Antibody Fv design against a Halarchaeum heavy-metal-associated domain

This site asks a binder to cover greasy side chains without stranding the charges around them. Its largely helical surface mixes tryptophan, isoleucine and proline with both acids and arginines, and burying a charge without a partner is costly. The target is a heavy-metal-associated domain-containing protein from Halarchaeum, possibly just one domain of it. Nothing here is measured: structures and binding effects are all computational predictions.

Target sequence: MSYTSSRDDAAYERFELSVAGLEAAEESRVAQRVERAPGVREVRPDAAAGVVTLVAEGEVAVGDAEWILETAGYPVE

Starting Fv: VH: QVQLVQSGAEVKKPGSSVKVSCKASGYTLTNFYVNWVRQAPGQGLEWIGQIDLDDGETNYNAKFQGRVTITVDKSTTTAYMELSSLRSEDTAVYFCAGMYWGRLSRALSYWGQGTTVTVSS VL: DIQMTQSPSSLSASVGDRVTITCKASQDIDGYLAWYQQKPGKAPKFLIYYADDLVWGVPDRFSGSGSGTDFTLTISSLQPEDFATYFCQQYYTLPTTFGQGTKLEIK

Modelled complex:
Amino acid sequence: MSYTSSRDDAAYERFELSVAGLEAAEESRVAQRVERAPGVREVRPDAAAGVVTLVAEGEVAVGDAEWILETAGYPVE
Amino acid sequence: QVQLVQSGAEVKKPGSSVKVSCKASGYTLTNFYVNWVRQAPGQGLEWIGQIDLDDGETNYNAKFQGRVTITVDKSTTTAYMELSSLRSEDTAVYFCAGMYWGRLSRALSYWGQGTTVTVSS
Amino acid sequence: DIQMTQSPSSLSASVGDRVTITCKASQDIDGYLAWYQQKPGKAPKFLIYYADDLVWGVPDRFSGSGSGTDFTLTISSLQPEDFATYFCQQYYTLPTTFGQGTKLEIK
Repeated sequence: MSYTSSRDDAAYERFELSVAGLEAAEESRVAQRVERAPGVREVRPDAAAGVVTLVAEGEVAVGDAEWILETAGYPVE
Repeated sequence: QVQLVQSGAEVKKPGSSVKVSCKASGYTLTNFYVNWVRQAPGQGLEWIGQIDLDDGETNYNAKFQGRVTITVDKSTTTAYMELSSLRSEDTAVYFCAGMYWGRLSRALSYWGQGTTVTVSS
Repeated sequence: DIQMTQSPSSLSASVGDRVTITCKASQDIDGYLAWYQQKPGKAPKFLIYYADDLVWGVPDRFSGSGSGTDFTLTISSLQPEDFATYFCQQYYTLPTTFGQGTKLEIK
């Protein structure tokens, strides 16, 4: 399991989540579910790369995003 | 997937203690908590307390503080709940339930099968 | 502590009926409310989180609504397997607390 943190503004940090088995047809639905997490925004799924990138205000918000992905059947690696 | 497996049923006398175990497996994120919730016959659910499996930090329902101790064995990812000075009204099914410490993921998502504790004289 | 009050305590309904169960919090919990289904002798089954987000794999006939203090669980077309007791839970603050339950009986 892995994710990567990067910055794209002062209040939030950028994260990259490795997601097994994400289908291109599911990208919009996955992003919609993950964006509902408080403190998460700019969710960008990339099924071809097997990642979901997002901007989040800290580890708690990222944890919610990861949890949503796992409950949706796309466990974070 | 997350699985929580509990120890078997217990029959206890008033005044004694019971220690129930909950082995957690399959969780992949940090800040995973095990909660203890009980259900007396024909009654609703009552939260007892919780423990962080990583650092052992606990929170207790004040109603049980002084009688309950929740611990973790990190090497086996097993949480324990010990309830002392048992009374007949402590007869219940005791569940462990798992959650993460997110704003959304603090809902009790994962449940053990329950452990029946019977307190009788 | 935040008290959760469910209504009704029990109800009977027929297959195909629309069923509504309510849960009221004693203070504002935003949307930090979950719904559970429990069948006799079983652990609760997680249905809904954050008031209206359906857990993956739960049938679409289940839905949740509400915010603040007033919340609703709806089953749009009752099925025989929906016979159970339903609980709400607030997870806004500790101690986390549950409603007293609503027993749903199938006619």

Numbering is sequential along each chain rather than by an antibody scheme. Each trial mutates the working design, the best so far, and is compared with it.

1. Heavy-chain R103->Y changes a CDR-H3 residue that rests against target P38 and hydrogen-bonds through its backbone to target D64. After this mutation, the binder shows a predicted gain in affinity. Tyrosine keeps those interactions, while heavy-chain Y110 gains a hydrogen bond to target E70 and light-chain W56 leaves target R29. An aromatic ring may suit the proline surface, though the contacts do not clearly explain the gain. Y103 joins the working design.

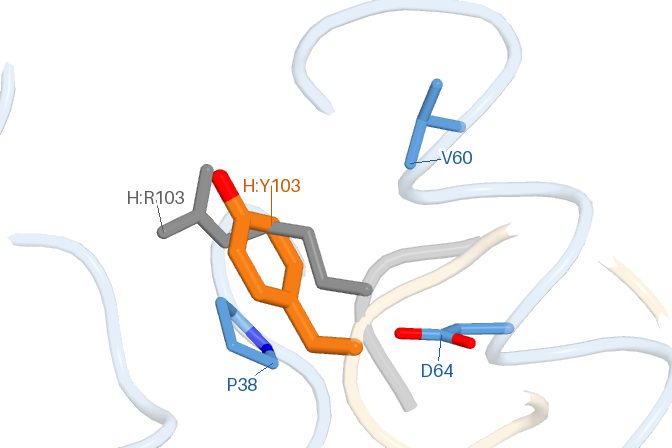
Heavy-chain R103->Y near target P38, V60 and D64, with the old side chain gray, the new one orange and target residues blue. In every panel, a dashed line is a polar contact in that particular model; only those that persist from model to model count as bonds in the text.

2. Heavy-chain G102->W comes with light-chain D52->E. The CDR-H3 glycine only grazes target V60 and D64, and the CDR-L2 aspartate forms a salt bridge with target R36. Judged against the working design, the pair confers improved predicted binding. W102 lies against target V60, G63 and W67, and the longer E52 packs against R36 while keeping the bridge. Some contacts lapse, including the side-chain hydrogen bond from heavy-chain S105 to target D64. Added buried surface is a plausible reason for the gain, but neither mutation can be credited alone. Both are carried forward.

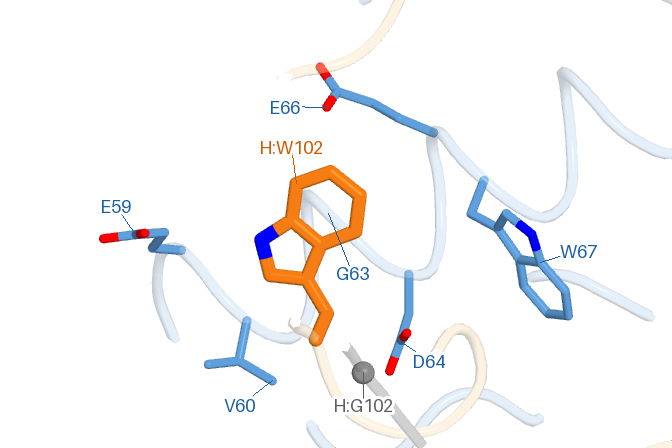
Heavy-chain G102->W with target E59, V60, G63, D64, E66 and W67.

3. Heavy-chain S105->Y replaces a CDR-H3 serine that sits against target W67 and bonds through its backbone to target D64. The modelled binder is likely far looser than the working design. It finds no reliable binding position, so its contacts cannot be read. The large ring probably lacks room where the loop approaches the helix so closely. Serine stays.

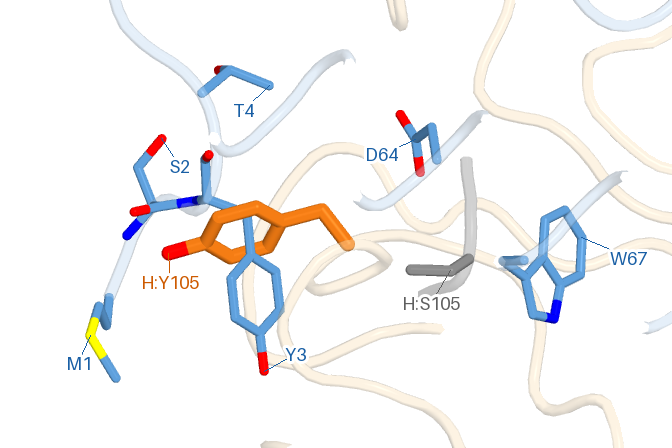
Heavy-chain S105->Y, overlaid on the earlier pose, with target M1, S2, Y3, T4, D64 and W67.

4. Heavy-chain M99->Y and Y103->I both alter CDR-H3. M99 has no stable contact with the target, while Y103 now leans on target V60 and keeps its backbone bond to D64. By the model's reckoning, this variant is a much weaker binder. I103 preserves those interactions and Y99 still makes no steady contact, but light-chain Y49 loses its hydrogen bond to target R33. A bulkier residue at the loop's base or a beta-branched one within it could distort CDR-H3, and the trial cannot separate these possibilities. Neither is kept.

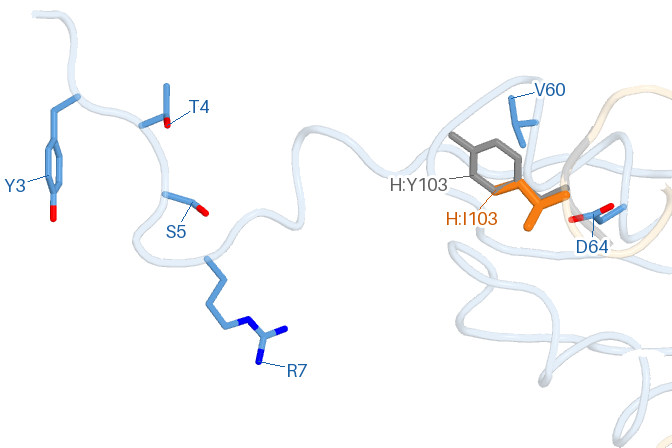
Heavy-chain Y103->I with target Y3, T4, S5, R7, V60 and D64.

5. Heavy-chain N59->M changes a CDR-H2 residue with no lasting hold on the target. In a word, the predicted effect is neutral. Methionine also fails to engage, although light-chain W56 picks up target V30. Extra hydrophobic surface presumably earns little with nothing to bury it against. N59 remains.

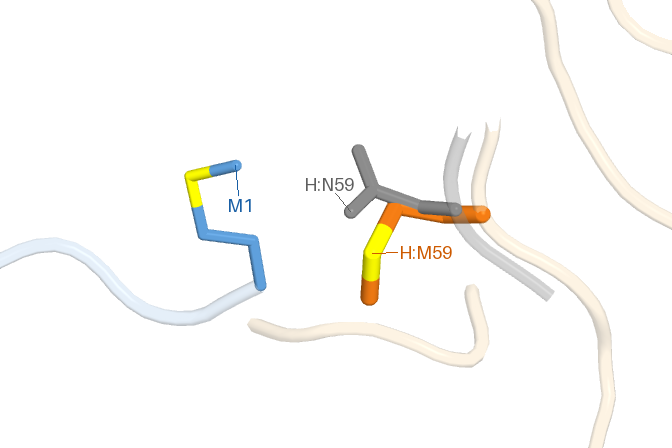
Heavy-chain N59->M with target M1.

6. Heavy-chain R106->G removes a CDR-H3 side chain that lies against Y3, near the target's N-terminus. After this mutation, the binder shows a large predicted loss in affinity. Glycine merely brushes target M1, and heavy-chain W101 and W102 lose their packing on target V60 and W67, respectively. Besides giving up the Y3 contact, glycine may make the loop too flexible. Arginine is retained.

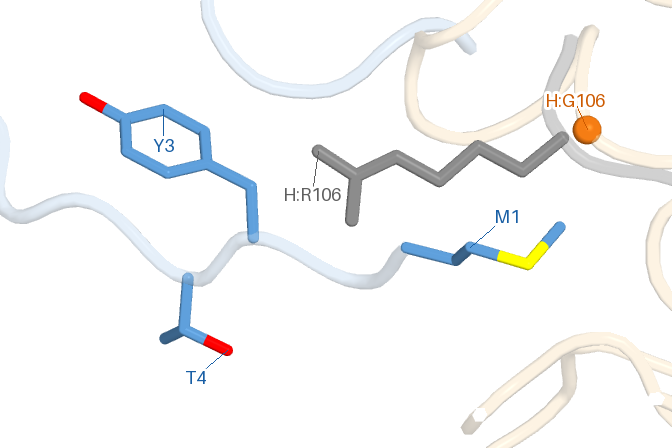
Heavy-chain R106->G with target M1, Y3 and T4.

7. Heavy-chain S109->R lengthens a CDR-H3 residue that just reaches target W67. Against the working design, it confers diminished predicted binding. Arginine packs against target W67 and T71, but heavy-chain T28 loses its hydrogen bond to target E70, and heavy-chain L29 and W102 lose some packing. Heavy-chain Y110 gains a bond to E70. The long, charged side chain may disturb its neighbours by more than its own contacts repay. It is not adopted.

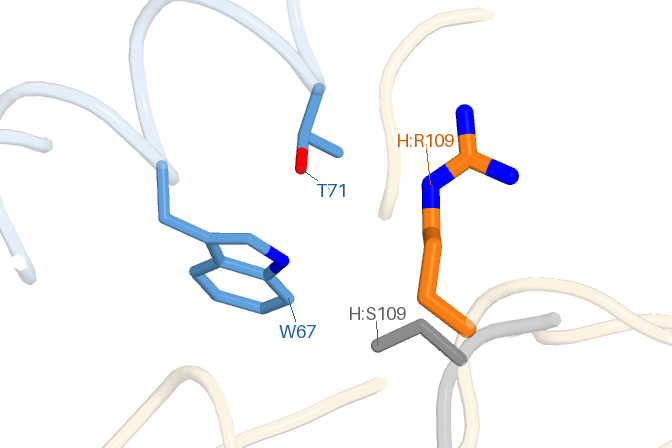
Heavy-chain S109->R with target W67 and T71.

8. Light-chain L94->Y changes a CDR-L3 residue in glancing contact with target Y3. The computed affinity is about on par with the working design. Tyrosine makes no steady contact, suggesting that this position is peripheral. Heavy-chain L29 leaves target E70 and heavy-chain W102 leaves target W67, so those contacts alone are unlikely to explain the loss in trial 7. Leucine stays.

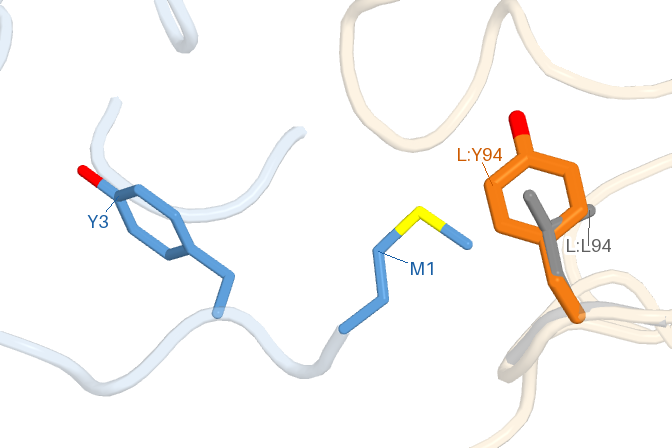
Light-chain L94->Y with target M1 and Y3.

9. Light-chain L54->F is combined with light-chain Y92->R. L54, in CDR-L2, hydrogen-bonds through its backbone to target R33, and Y92, in CDR-L3, skims target S2. The model rates this variant a far weaker binder. F54 keeps the backbone bond, and R92 finds no stable partner. Light-chain W56 trades target R29 for G73 and a backbone bond with T71, while light-chain Y50 leaves target P38. Phenylalanine may be displacing CDR-L2, but the arginine could equally be responsible. Both are dropped.

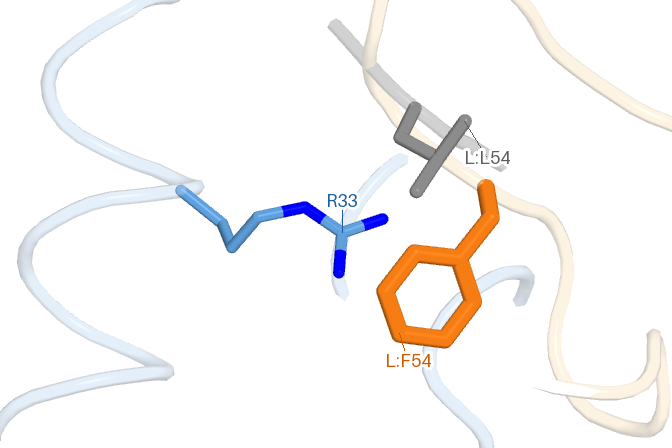
Light-chain L54->F with target R33.

10. Heavy-chain S105->N returns to the serine that lies against target W67 and backbone-bonds to D64. Put briefly, predicted binding is much worse. No dependable complex emerges. Asparagine is polar and only modestly larger than serine, so this result and the tyrosine result together suggest a very tight space. S105 is kept.

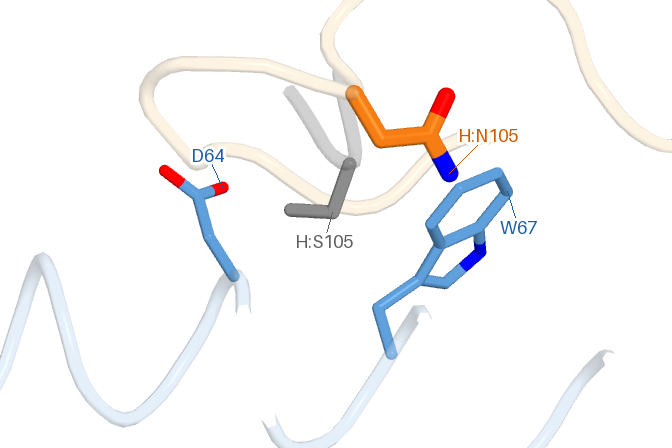
Heavy-chain S105->N with target D64 and W67.

11. Heavy-chain Y100->M is paired with light-chain Y49->R. Both tyrosines, one in CDR-H3 and one in the framework, pack against target W67, and Y49 also hydrogen-bonds to target R33. After these mutations, predicted affinity falls sharply. The model cannot place the variant with confidence. Stripping aromatic rings from around W67 is a likely cause, though this trial does not apportion the loss. The working design is unchanged.

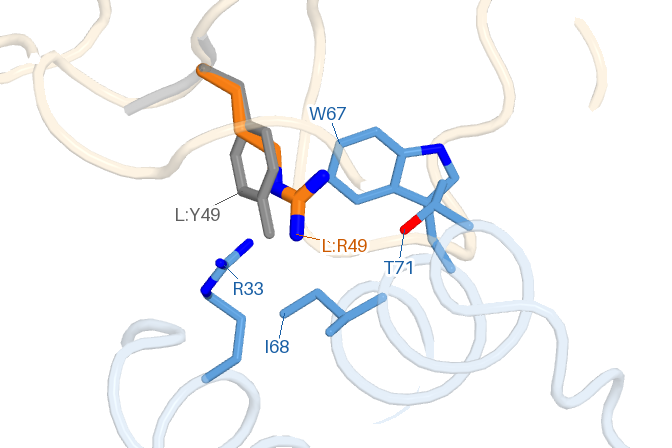
Light-chain Y49->R, combined with the earlier pose as an overlay, with target R33, W67, I68 and T71.

12. Heavy-chain Y110->K comes with light-chain W56->D. Y110, in CDR-H3, hydrogen-bonds to target W67, and W56, in CDR-L2, spreads across target R29, R33, I68 and A72. Judged against the working design, the pair greatly diminishes predicted binding. Again, no trustworthy arrangement is found. Aspartate might seem suited to the nearby arginines, but it cannot cover the nonpolar surface that tryptophan does. That may matter, as may the loss of Y110, and neither is tested alone. Both aromatics stay.

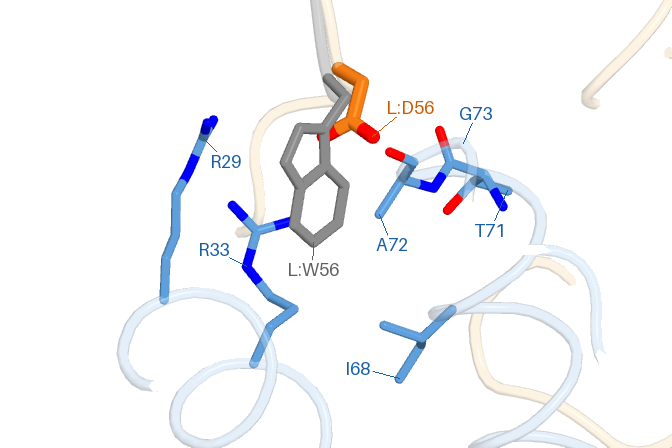
Light-chain W56->D, overlaid on the earlier pose, with target R29, R33, I68, T71, A72 and G73.

13. Light-chain Y49->R is now made alone, replacing the ring that rests on target W67 and bonds to target R33. The binder is predicted to be far looser. Its position on the target is unresolved. This mutation thus suffices for a loss like that in trial 11, leaving the effect of heavy-chain Y100->M unknown. Arginine removes the ring and may also repel R33. It is not kept.

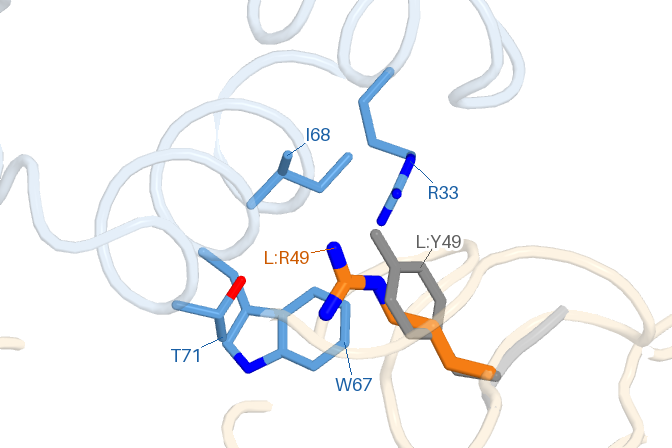
Light-chain Y49->R, overlaid on the earlier pose, with target R33, W67, I68 and T71.

14. Light-chain Y49->E puts the opposite charge at the same position between target R33 and W67. By the model's reckoning, this too is a much weaker binder. It has no convincing bound structure, even though glutamate could in principle pair with R33. Since both charges fare badly, the likelier explanation is that this spot needs an uncharged ring against W67. Tyrosine remains.

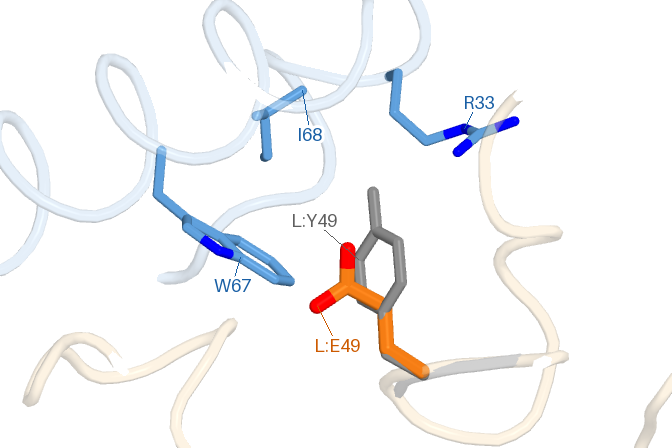
Light-chain Y49->E, overlaid on the earlier pose, with target R33, W67 and I68.

15. Light-chain Y32->L is combined with light-chain L54->I. Y32, in CDR-L1, grazes target P38, and L54 makes the backbone bond to target R33. In a word, predicted binding is better. L32 has no steady contact, and I54 keeps the bond. The differences lie in the heavy chain: Y100 and Y110 engage target E70 and Y103 regains target P38, while L29, W101 and W102 shed some packing. A subtle reseating of the Fv may be responsible, but the contacts do not show which mutation helps. Both enter the working design.

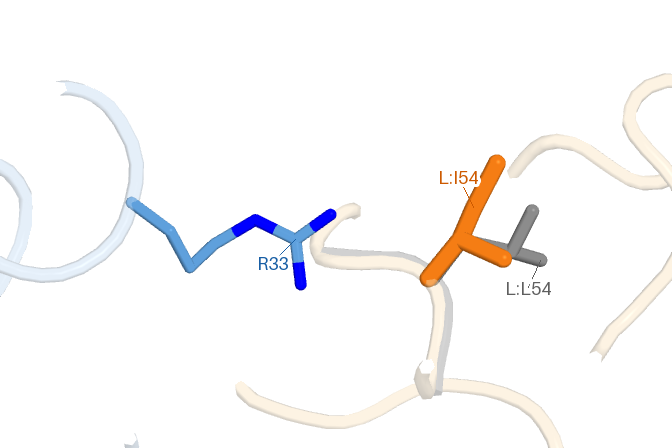
Light-chain L54->I with target R33.

16. Heavy-chain Y103->K comes with heavy-chain S109->H. Y103 rests on target P38 and backbone-bonds to D64, while S109 lightly touches target W67. After these mutations, predicted affinity is essentially unchanged. Lysine preserves the interactions at 103, and histidine packs against target T71. Position 103 appears not to require a ring, although opposing effects of the two mutations could be cancelling. Neither is carried forward.

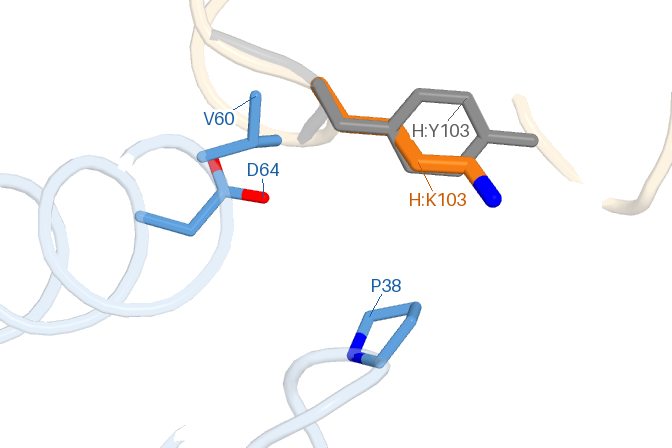
Heavy-chain Y103->K with target P38, V60 and D64.

The best design overall is the one from trial 15, carrying heavy-chain G102->W and R103->Y with light-chain Y32->L, D52->E and L54->I. It is predicted to bind far better than the starting Fv, and its interface is modelled with confidence.

Final Fv: VH: QVQLVQSGAEVKKPGSSVKVSCKASGYTLTNFYVNWVRQAPGQGLEWIGQIDLDDGETNYNAKFQGRVTITVDKSTTTAYMELSSLRSEDTAVYFCAGMYWWYLSRALSYWGQGTTVTVSS VL: DIQMTQSPSSLSASVGDRVTITCKASQDIDGLLAWYQQKPGKAPKFLIYYAEDIVWGVPDRFSGSGSGTDFTLTISSLQPEDFATYFCQQYYTLPTTFGQGTKLEIK

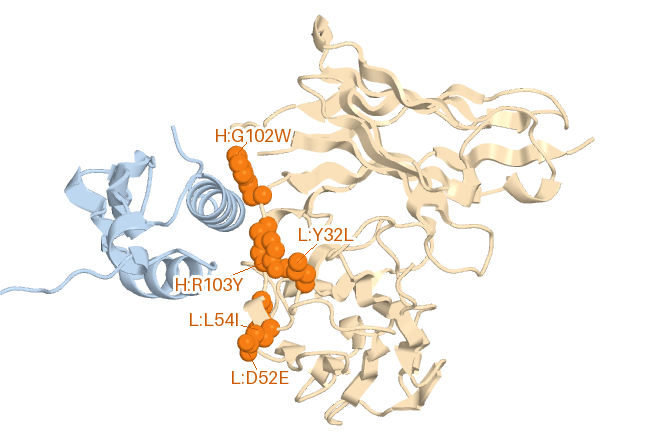
The whole final complex, with the target pale blue, the binder pale orange and side chains that differ from the start shown as orange spheres.

The predictions favor a binder that surrounds target W67 with uncharged side chains, here heavy-chain L29, Y100, L104 and S105 and light-chain F46 and Y49. The clearest preferences are for tyrosine at light-chain 49 and a small serine at heavy-chain 105. Target D64 takes backbone hydrogen bonds from heavy-chain 103 to 105, so preserving that loop's shape appears important. Alongside it, the best design has heavy-chain W102 over target E59, V60 and G63, and heavy-chain Y103 and light-chain Y50 on target P38.

Around the edges, the favored design offers hydroxyl groups to target E70 from heavy-chain T28, Y100 and Y110, and acids to target R36 from light-chain E52 and D53. Light-chain I54 bonds through its backbone to target R33, and light-chain W56 covers target R29, R33, I68 and A72.

The predictions disfavor either charge at light-chain 49, larger residues at heavy-chain 105, glycine at heavy-chain 106 and arginine at heavy-chain 109. Replacing heavy-chain Y110 and light-chain W56 together with charged residues also fares poorly. Added hydrophobic bulk at peripheral positions, such as heavy-chain 59 and light-chain 94, brings no expected benefit.